Tuning a minibinder against a Tannerella acetyltransferase

The surface this binder covers is a patchwork of helices, strands and loops on a GNAT family acetyltransferase from Tannerella. It offers aromatic side chains, charges of both signs and exposed backbone.

The target sequence is MTIQPGLSDRNRATLIGWTNRKGADFLRQWAGPTPHFPLTPEQFDDWSGLYAIFRQGQFVGLIQEIRREQDNVHIGRFVLDPALTGRGIGRAALLIFMDILFRDDTIRSITLNVFDHNLAARKLYERVGFEVLRTIESPEKKYTMIKHKLTP

The 72-residue binder starts as MPEYFRRYKGFSEADYERFARALRDYRKRNGLESSADMVEVMRRVAAREGFSPEQAALFIKALDREGGGSRI

Predicted starting complex, target first:
Amino acid sequence: MTIQPGLSDRNRATLIGWTNRKGADFLRQWAGPTPHFPLTPEQFDDWSGLYAIFRQGQFVGLIQEIRREQDNVHIGRFVLDPALTGRGIGRAALLIFMDILFRDDTIRSITLNVFDHNLAARKLYERVGFEVLRTIESPEKKYTMIKHKLTP
Amino acid sequence: MPEYFRRYKGFSEADYERFARALRDYRKRNGLESSADMVEVMRRVAAREGFSPEQAALFIKALDREGGGSRI
């Protein structure tokens, strides 16, 4: 499994295809409230820090480094091919991505948001060592979770 | 108050709380929890609450910088 910075036009079209077939709720769940349905290539223009996830040479998903502030990196928009969810691919991709981010010695923590009703993702993040930092009530209830860099 | 609003000097903590409450109430009253263009809803609520278009754009940008969640 590899994770590479950037999202090619071909892989963007593939992700758009998964998303638009699944519907507006699926889009909101991984992308948040700001994109509109249907998802279009132009809506990616304002998103930086996109990383493509590959498994055995195939594009399987996306994860975003949204921002860096002081010693923290906020990540999100973590989506896999809907046909591949529930197979441990998400955990493997997250571990690799965290290793990539923590190679920067100035980074000491990673944060993400997860919707309260997404129990599978919440359990995955807890097992990887994330803990709830705060609750966000609006526009939809979600948790900000944090993982601190482990000291060797 | 979410961390991303502390960075936007056009919003006080009271402004955030007022906007967040108004947005929640508008969505609930109109049944817009899952099917509406959320950016357009946010613009309408901001205008109704007396926020400028510039303040509304900052709020929308702040939510975009929170990203979504996960479908994994």

Every structure and binding verdict here comes from computation, not experiment. Each mutant carries three mutations in the binder and is compared with the baseline, the best design so far.

Which binds more strongly, the starting design or a mutant with G68A, R71A and I72P? In the binder's tail, G68 grazes the target, R71 rests against target F26, Q29 and W30, and I72 against target F78, L80 and Y125. The starting design is predicted to be stronger. A68 reaches target F115, but A71 keeps only target F78 and P72 loses its hydrophobic partners. The binder's G69 also loses backbone bonds, suggesting a loosened tail.

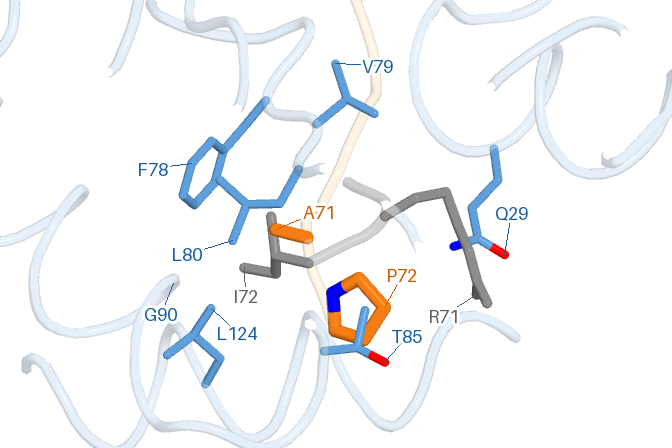
R71A and I72P near target Q29, F78 and L80, with old side chains gray, new ones orange and target residues blue. Each close-up shows one of several predicted models, with close polar atoms joined by dashes; the text follows the consensus of the predictions, so the two can differ.

Where does A20V, D64E and I72V stand? A20 touches target S138, I72 sits against target F78, L80 and Y125, and D64, in the fourth helix, bonds to target T34, W47 and R77. It falls behind in predicted binding. V20 adds target P139, but V72 loses target Y125, and E64 keeps the salt bridge to target R77 while dropping its backbone's hydrogen bond there. Glutamate may be slightly too long.

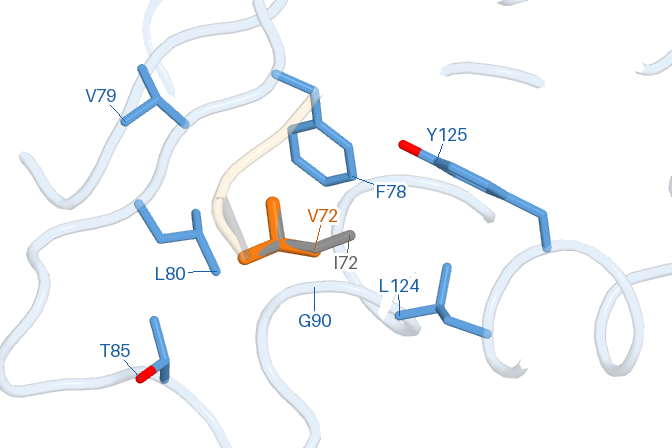
I72V near target F78, L80 and Y125.

Would Y16H, G68M and I72W leave binding unaffected? Y16 and G68 only brush the target, while I72 lies in its hydrophobic patch. No, predicted binding drops. H16 makes no lasting contact, M68 spreads over target F115 and its neighbors, and W72 trades target Y125 for A121 and L124. The binder's E66 and G69 each lose an interaction, so the added bulk may displace the tail.

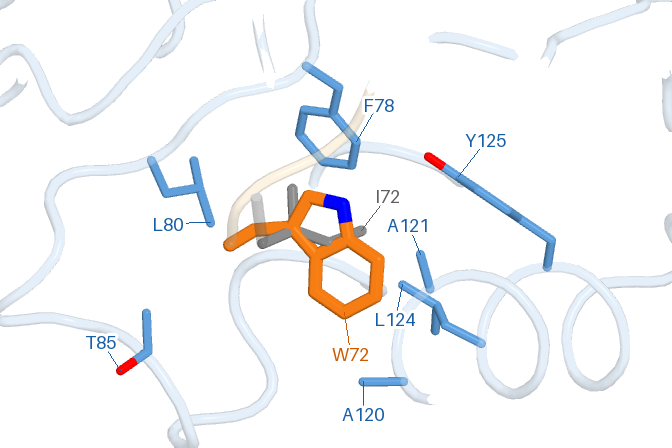
I72W near target F78, L80, A121 and L124.

Is L23Q, E33D and G69P worth prioritizing? L23 leans on target P139, E33 skims target R28, and G69 pairs its backbone with target Q29 and F78. No, predicted binding falls sharply, and the model finds no convincing placement. Proline lacks an amide hydrogen and restricts the backbone, making G69P a plausible but unproven cause.

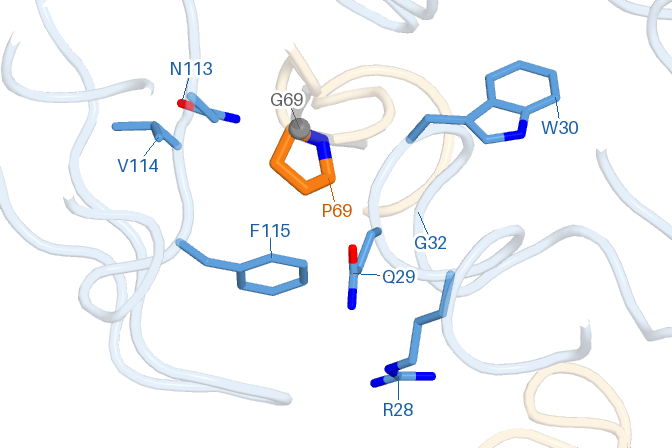
G69P near target Q29, W30 and G32.

How does R27Y, D64F and G68W rank against the baseline? R27 bonds to the backbone of target P139, D64 to target T34, W47 and R77, and G68 makes little contact. The baseline is predicted to bind far more strongly. The mutant has no reliable pose to inspect, but phenylalanine cannot replace aspartate's polar bonds, and tryptophan may crowd the tail.

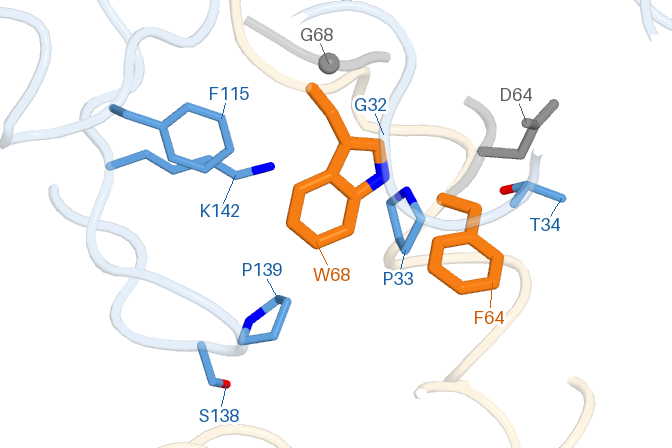
G68W and D64F near target P33, T34 and F115.

Where does L63Y, E66D and I72M land? L63 touches target P139, I72 meets target F78, L80 and Y125, and E66 forms a salt bridge with target R67 and hydrogen bonds with target H74 and N113. Behind the baseline, by prediction. Y63 keeps its partner, D66 switches its salt bridge to target K142, and M72 reaches further across the patch. These contacts do not explain the decline.

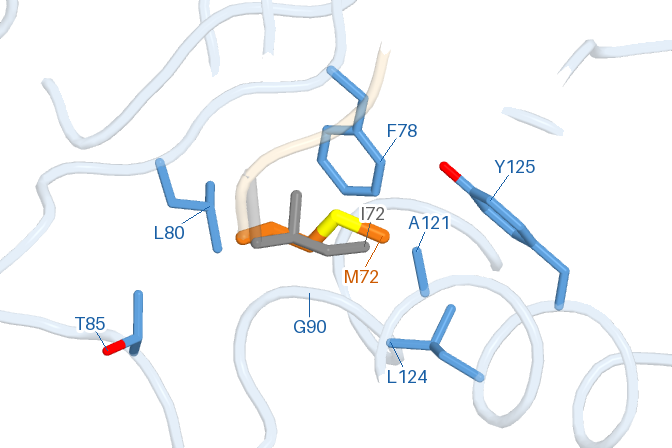
I72M near target F78, L80, L124 and Y125.

Is binding indifferent to D37N, E66K and I72M? D37 has no regular partner, E66 pairs with target R67, and I72 occupies the hydrophobic patch. No, the expected loss is large, with no trustworthy pose. Lysine at 66 would put a positive charge near target R67 and K142, which may explain why this mutant fares worse than the previous one with M72.

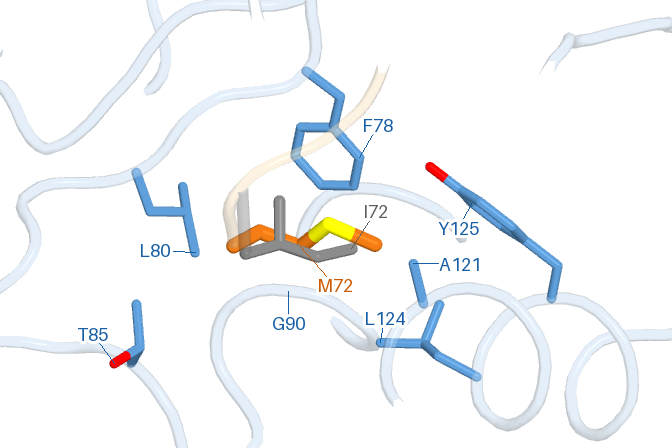
I72M near target F78, A121 and Y125.

Should A20L, E33G and R65Q be a priority? A20 touches target S138 and E33 grazes target R28. R65 forms a salt bridge with target E69 but also presses against the positive target R67. Yes, predicted binding rises greatly, and this mutant becomes the baseline. L20 stays on target S138, G33 has no steady contact, and Q65 sits lightly near target R67. The binder's P2, E3 and R24 pick up target R67, E69 and P139, respectively. Relief of charge repulsion is a reasonable explanation, though no mutant isolates it.

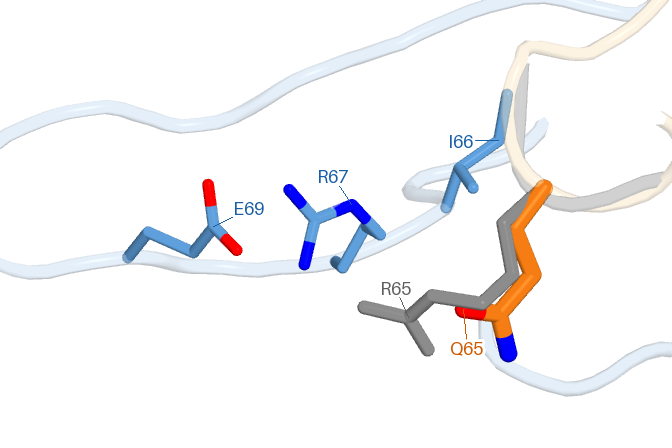
R65Q near target I66, R67 and E69.

Which is stronger, this new baseline or P2R, V39F and I60Q? P2 rests on target R67 and V39 on target T34, which I60 only brushes. The baseline is predicted to win. R2 loses target R67, F39 shifts to target H36, and Q60 adds little. The binder's R24 also lets go of target S138 and P139, so several small losses may add up.

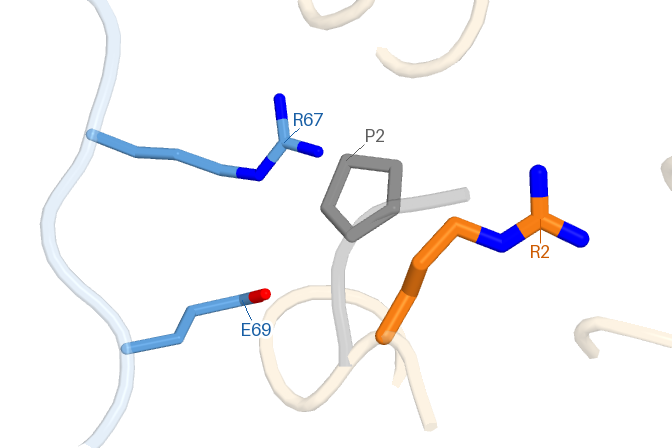
P2R near target R67 and E69.

Where does S34W, A36Q and L63W stand? The loop residue S34 touches target A24 and hydrogen bonds to target D25 and R28. A36 skims target R28, and L63 now rests on target P33. It trails in predicted binding. W34 reaches target E140 but gives up the hydrogen bonds, Q36 finds no steady partner, and W63 adds target P139. Perhaps only a small residue lets this loop sit close.

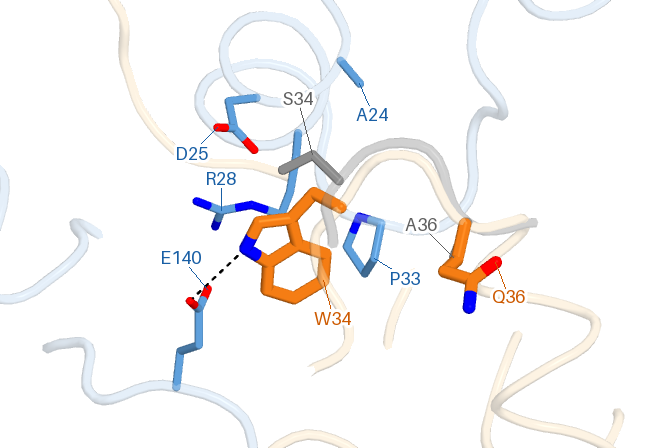
S34W and A36Q near target A24, D25 and R28.

Would R27M, S34A and R71A leave binding unchanged? R27 now forms a salt bridge with target E140, S34 bonds to target D25 and R28, and R71 lies along target F26, Q29 and W30. No, predicted binding rises, and all three mutations enter the baseline. M27 makes only glancing contact, A34 nestles against target A24, D25 and R28, and the binder's S70 gains contact with target Q29 and Y125. Unlike in the first mutant, A71 keeps its backbone bonds to both target F78 and L80, suggesting that these matter more than the long side chain.

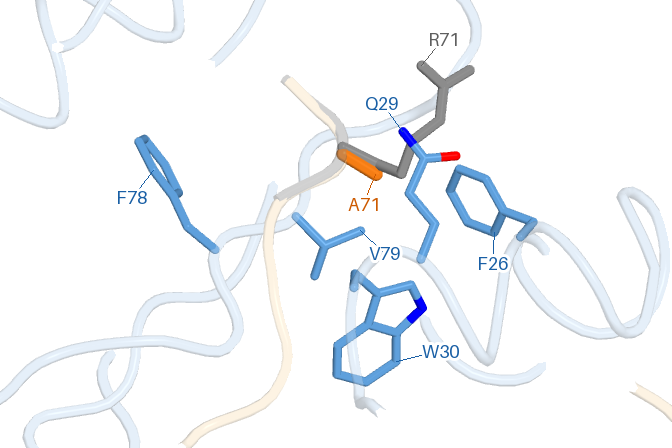
R71A near target F26, Q29, W30 and F78.

Is A34S, A36V and G68Y one to prioritize? A34 sits against target A24, D25 and R28, while A36 and G68 touch the target only lightly. No, predicted binding falls. S34 regains its bond to target D25, V36 grazes target H36, and Y68 contacts target P33, N113, F115 and K142. The binder's flanking G67 and G69 lose backbone bonds, again suggesting that a side chain at 68 disturbs the tail.

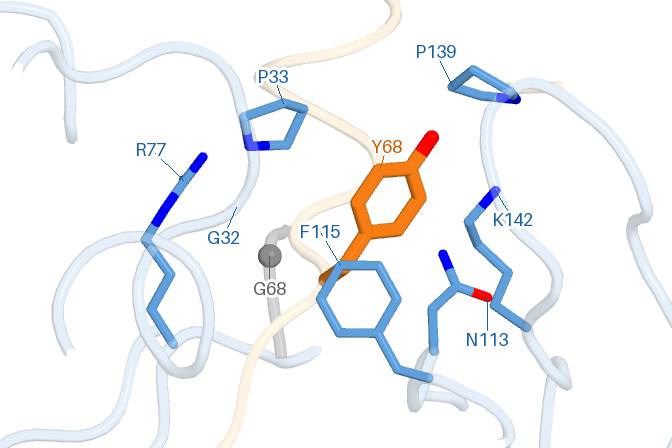
G68Y near target P33, F115 and K142.

How does D64E, A71S and I72P rank? D64 bonds to target T34, W47 and R77, A71 pairs its backbone with target F78 and L80, and I72 covers the hydrophobic patch. The baseline appears stronger in the prediction. E64 loses its hydrogen bond to target T34, S71 bonds to target Q29 but releases L80, and P72 loses target L80 and Y125. The binder's G69 also changes partners. Both mutants with P72 disrupt the tail's pairing, which casts suspicion on proline.

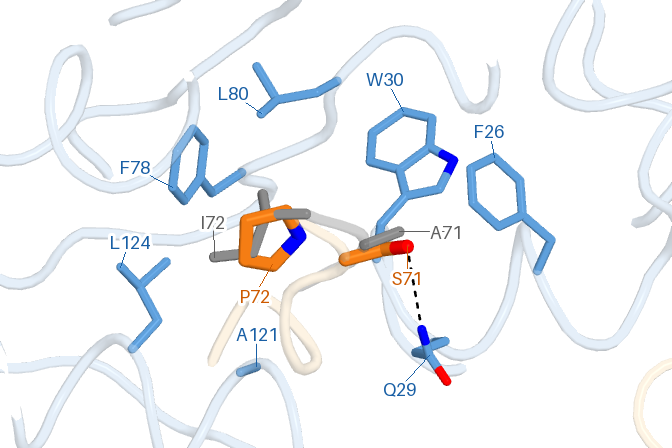
I72P and A71S near target Q29, F78 and L80.

Where does M42F, D64R and E66T fall? M42 lies on target P33 and T34, while D64 and E66 form salt bridges with target R77 and K142, respectively. Far behind in predicted binding. F42 moves to target P139, R64 merely touches target T34, and T66 hydrogen bonds to target N113 and K142. Both salt bridges vanish, and arginine near target R77 probably adds repulsion.

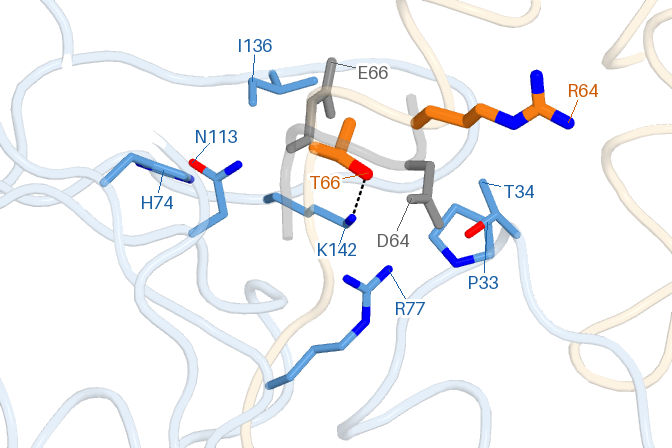
E66T and D64R near target T34, R77 and K142.

Do Y4R, G69N and S70Y leave binding as it is? Y4 brushes target E69, G69 pairs with the backbone of target W30, R77 and F78, and S70 bonds to target Q29, N118 and Y125. No, binding is expected to drop. R4 bonds through its backbone to target E69, and N69 turns toward target V114 and F115. Y70 settles on target F78 and L124, apparently displacing the binder's own I72.

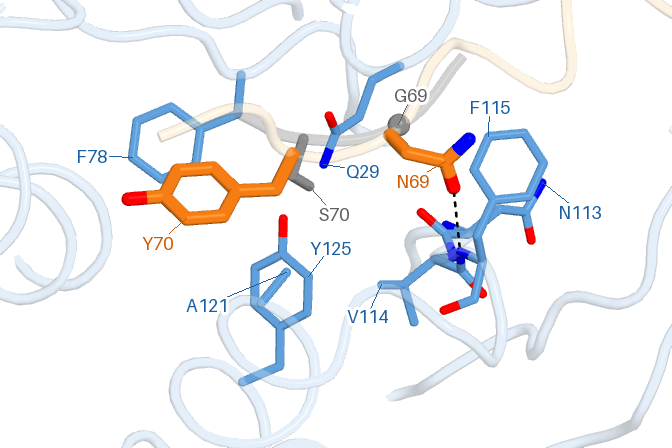
S70Y and G69N near target F78, F115 and Y125.

Does M1L, L63M and I72V deserve priority? M1 grazes target R67, L63 touches target P33, and I72 spans target F78, L80, A121, L124 and Y125. Not particularly: predicted binding is about the same, and the baseline stays. L1 remains peripheral, M63 adds target T34 and P139, and V72 keeps target F78 and L80. Either valine is enough here or gains elsewhere offset its shorter reach.

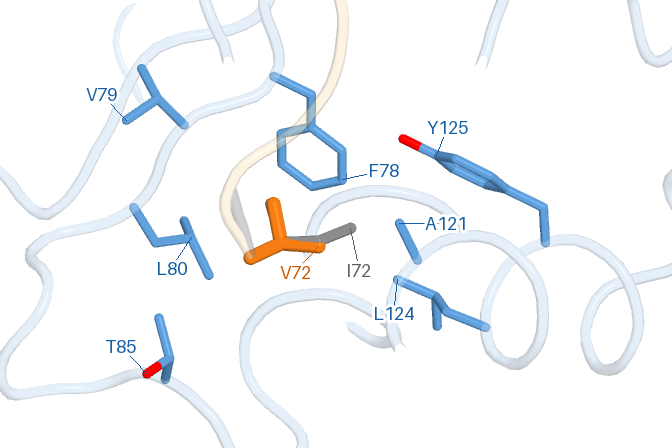
I72V near target F78, L80 and L124.

Which ranks higher, the baseline or P2S, L20I and S70P? P2 rests on target R67, L20 touches target S138, and S70 offers its hydroxyl to target Y125. The baseline is predicted to bind more strongly. S2 loses contact, I20 adds target P139, and P70 gains hydrophobic contacts but cannot make the hydroxyl bond. The binder's G69 loses target W30, R77 and F78, so the rigid ring probably bends the tail out of register.

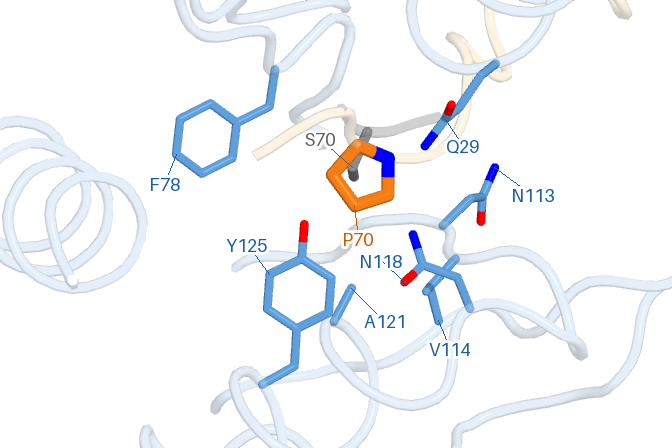
S70P near target Q29, F78 and Y125.

Where does Y4D, G69W and I72N stand? Y4 skims target E69, G69 pairs with the target's backbone, and I72 fills the hydrophobic patch. Far behind, according to the prediction. D4 has no stable partner, W69 trades its original backbone pairing for one with target Q29 and packing around target F115, and N72 only bonds to the backbone of target L80. The tail likely suffers from both bulk at 69 and polarity at 72.

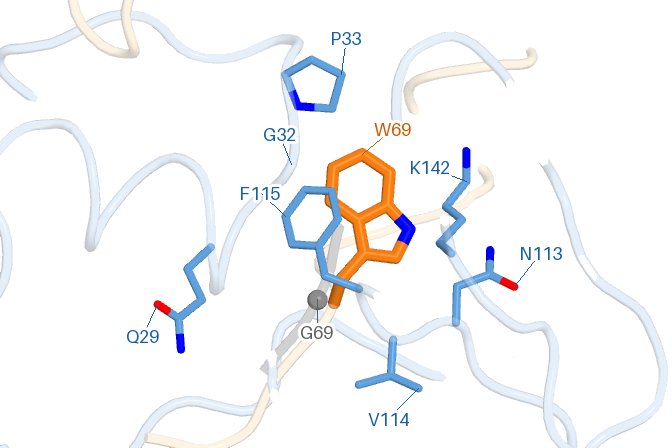
G69W near target Q29, P33 and F115.

Would D64Y, G69E and S70R leave binding intact? D64 pairs with target R77, G69 with the backbone of target W30, R77 and F78, and S70 with target Q29, N118 and Y125. No, predicted binding drops steeply, and no dependable pose emerges. Losing the aspartate while enlarging two small tail residues plausibly undoes the central bonding network.

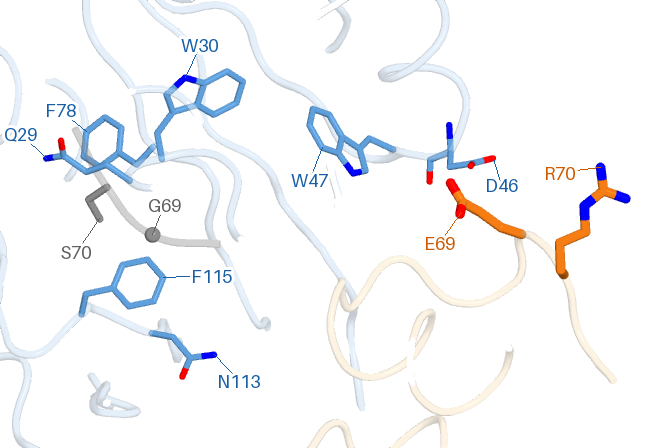
S70R and G69E, with the mutant laid onto the baseline's pose, near target Q29, W30 and F78.

The best design carries A20L, R27M, E33G, S34A, R65Q and R71A. It has a confidently modelled interface and is predicted to bind far better than the start.

Its sequence is MPEYFRRYKGFSEADYERFLRALRDYMKRNGLGASADMVEVMRRVAAREGFSPEQAALFIKALDQEGGGSAI

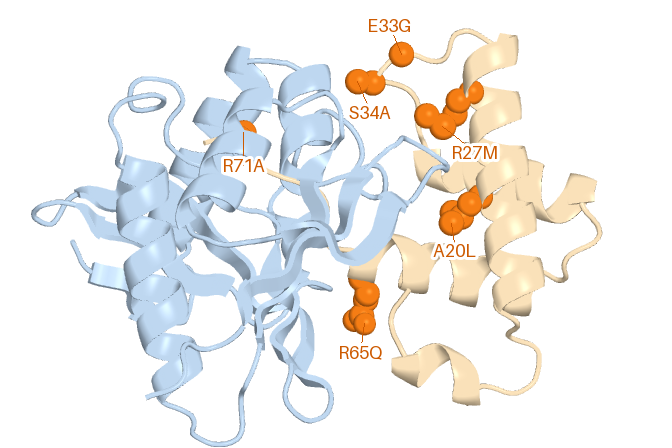
The whole final complex, with the target pale blue, the binder pale orange and side chains that differ from the start as orange spheres.

So what does this target want? Because the mutations came in groups, individual assignments remain inferences. The predictions favor a slim tail that pairs with the target's backbone: glycines at binder positions 67 to 69, serine at 70 to bond with target Y125, and a residue at 71 that preserves pairing with target F78 and L80, for which alanine suffices. Position 72 suits a branched hydrophobic side chain, with isoleucine best supported.

Just before the tail, they favor aspartate at binder position 64 for target T34, W47 and R77, neutral glutamine at 65 beside target R67, and glutamate at 66 for target K142. Support comes from a small residue at 34 and nonpolar contacts with target P33, T34, S138 and P139. The things to avoid are proline in the tail, larger side chains at 68 to 70, a polar residue at 72, aromatics at 64 and positive charge at 64 to 66.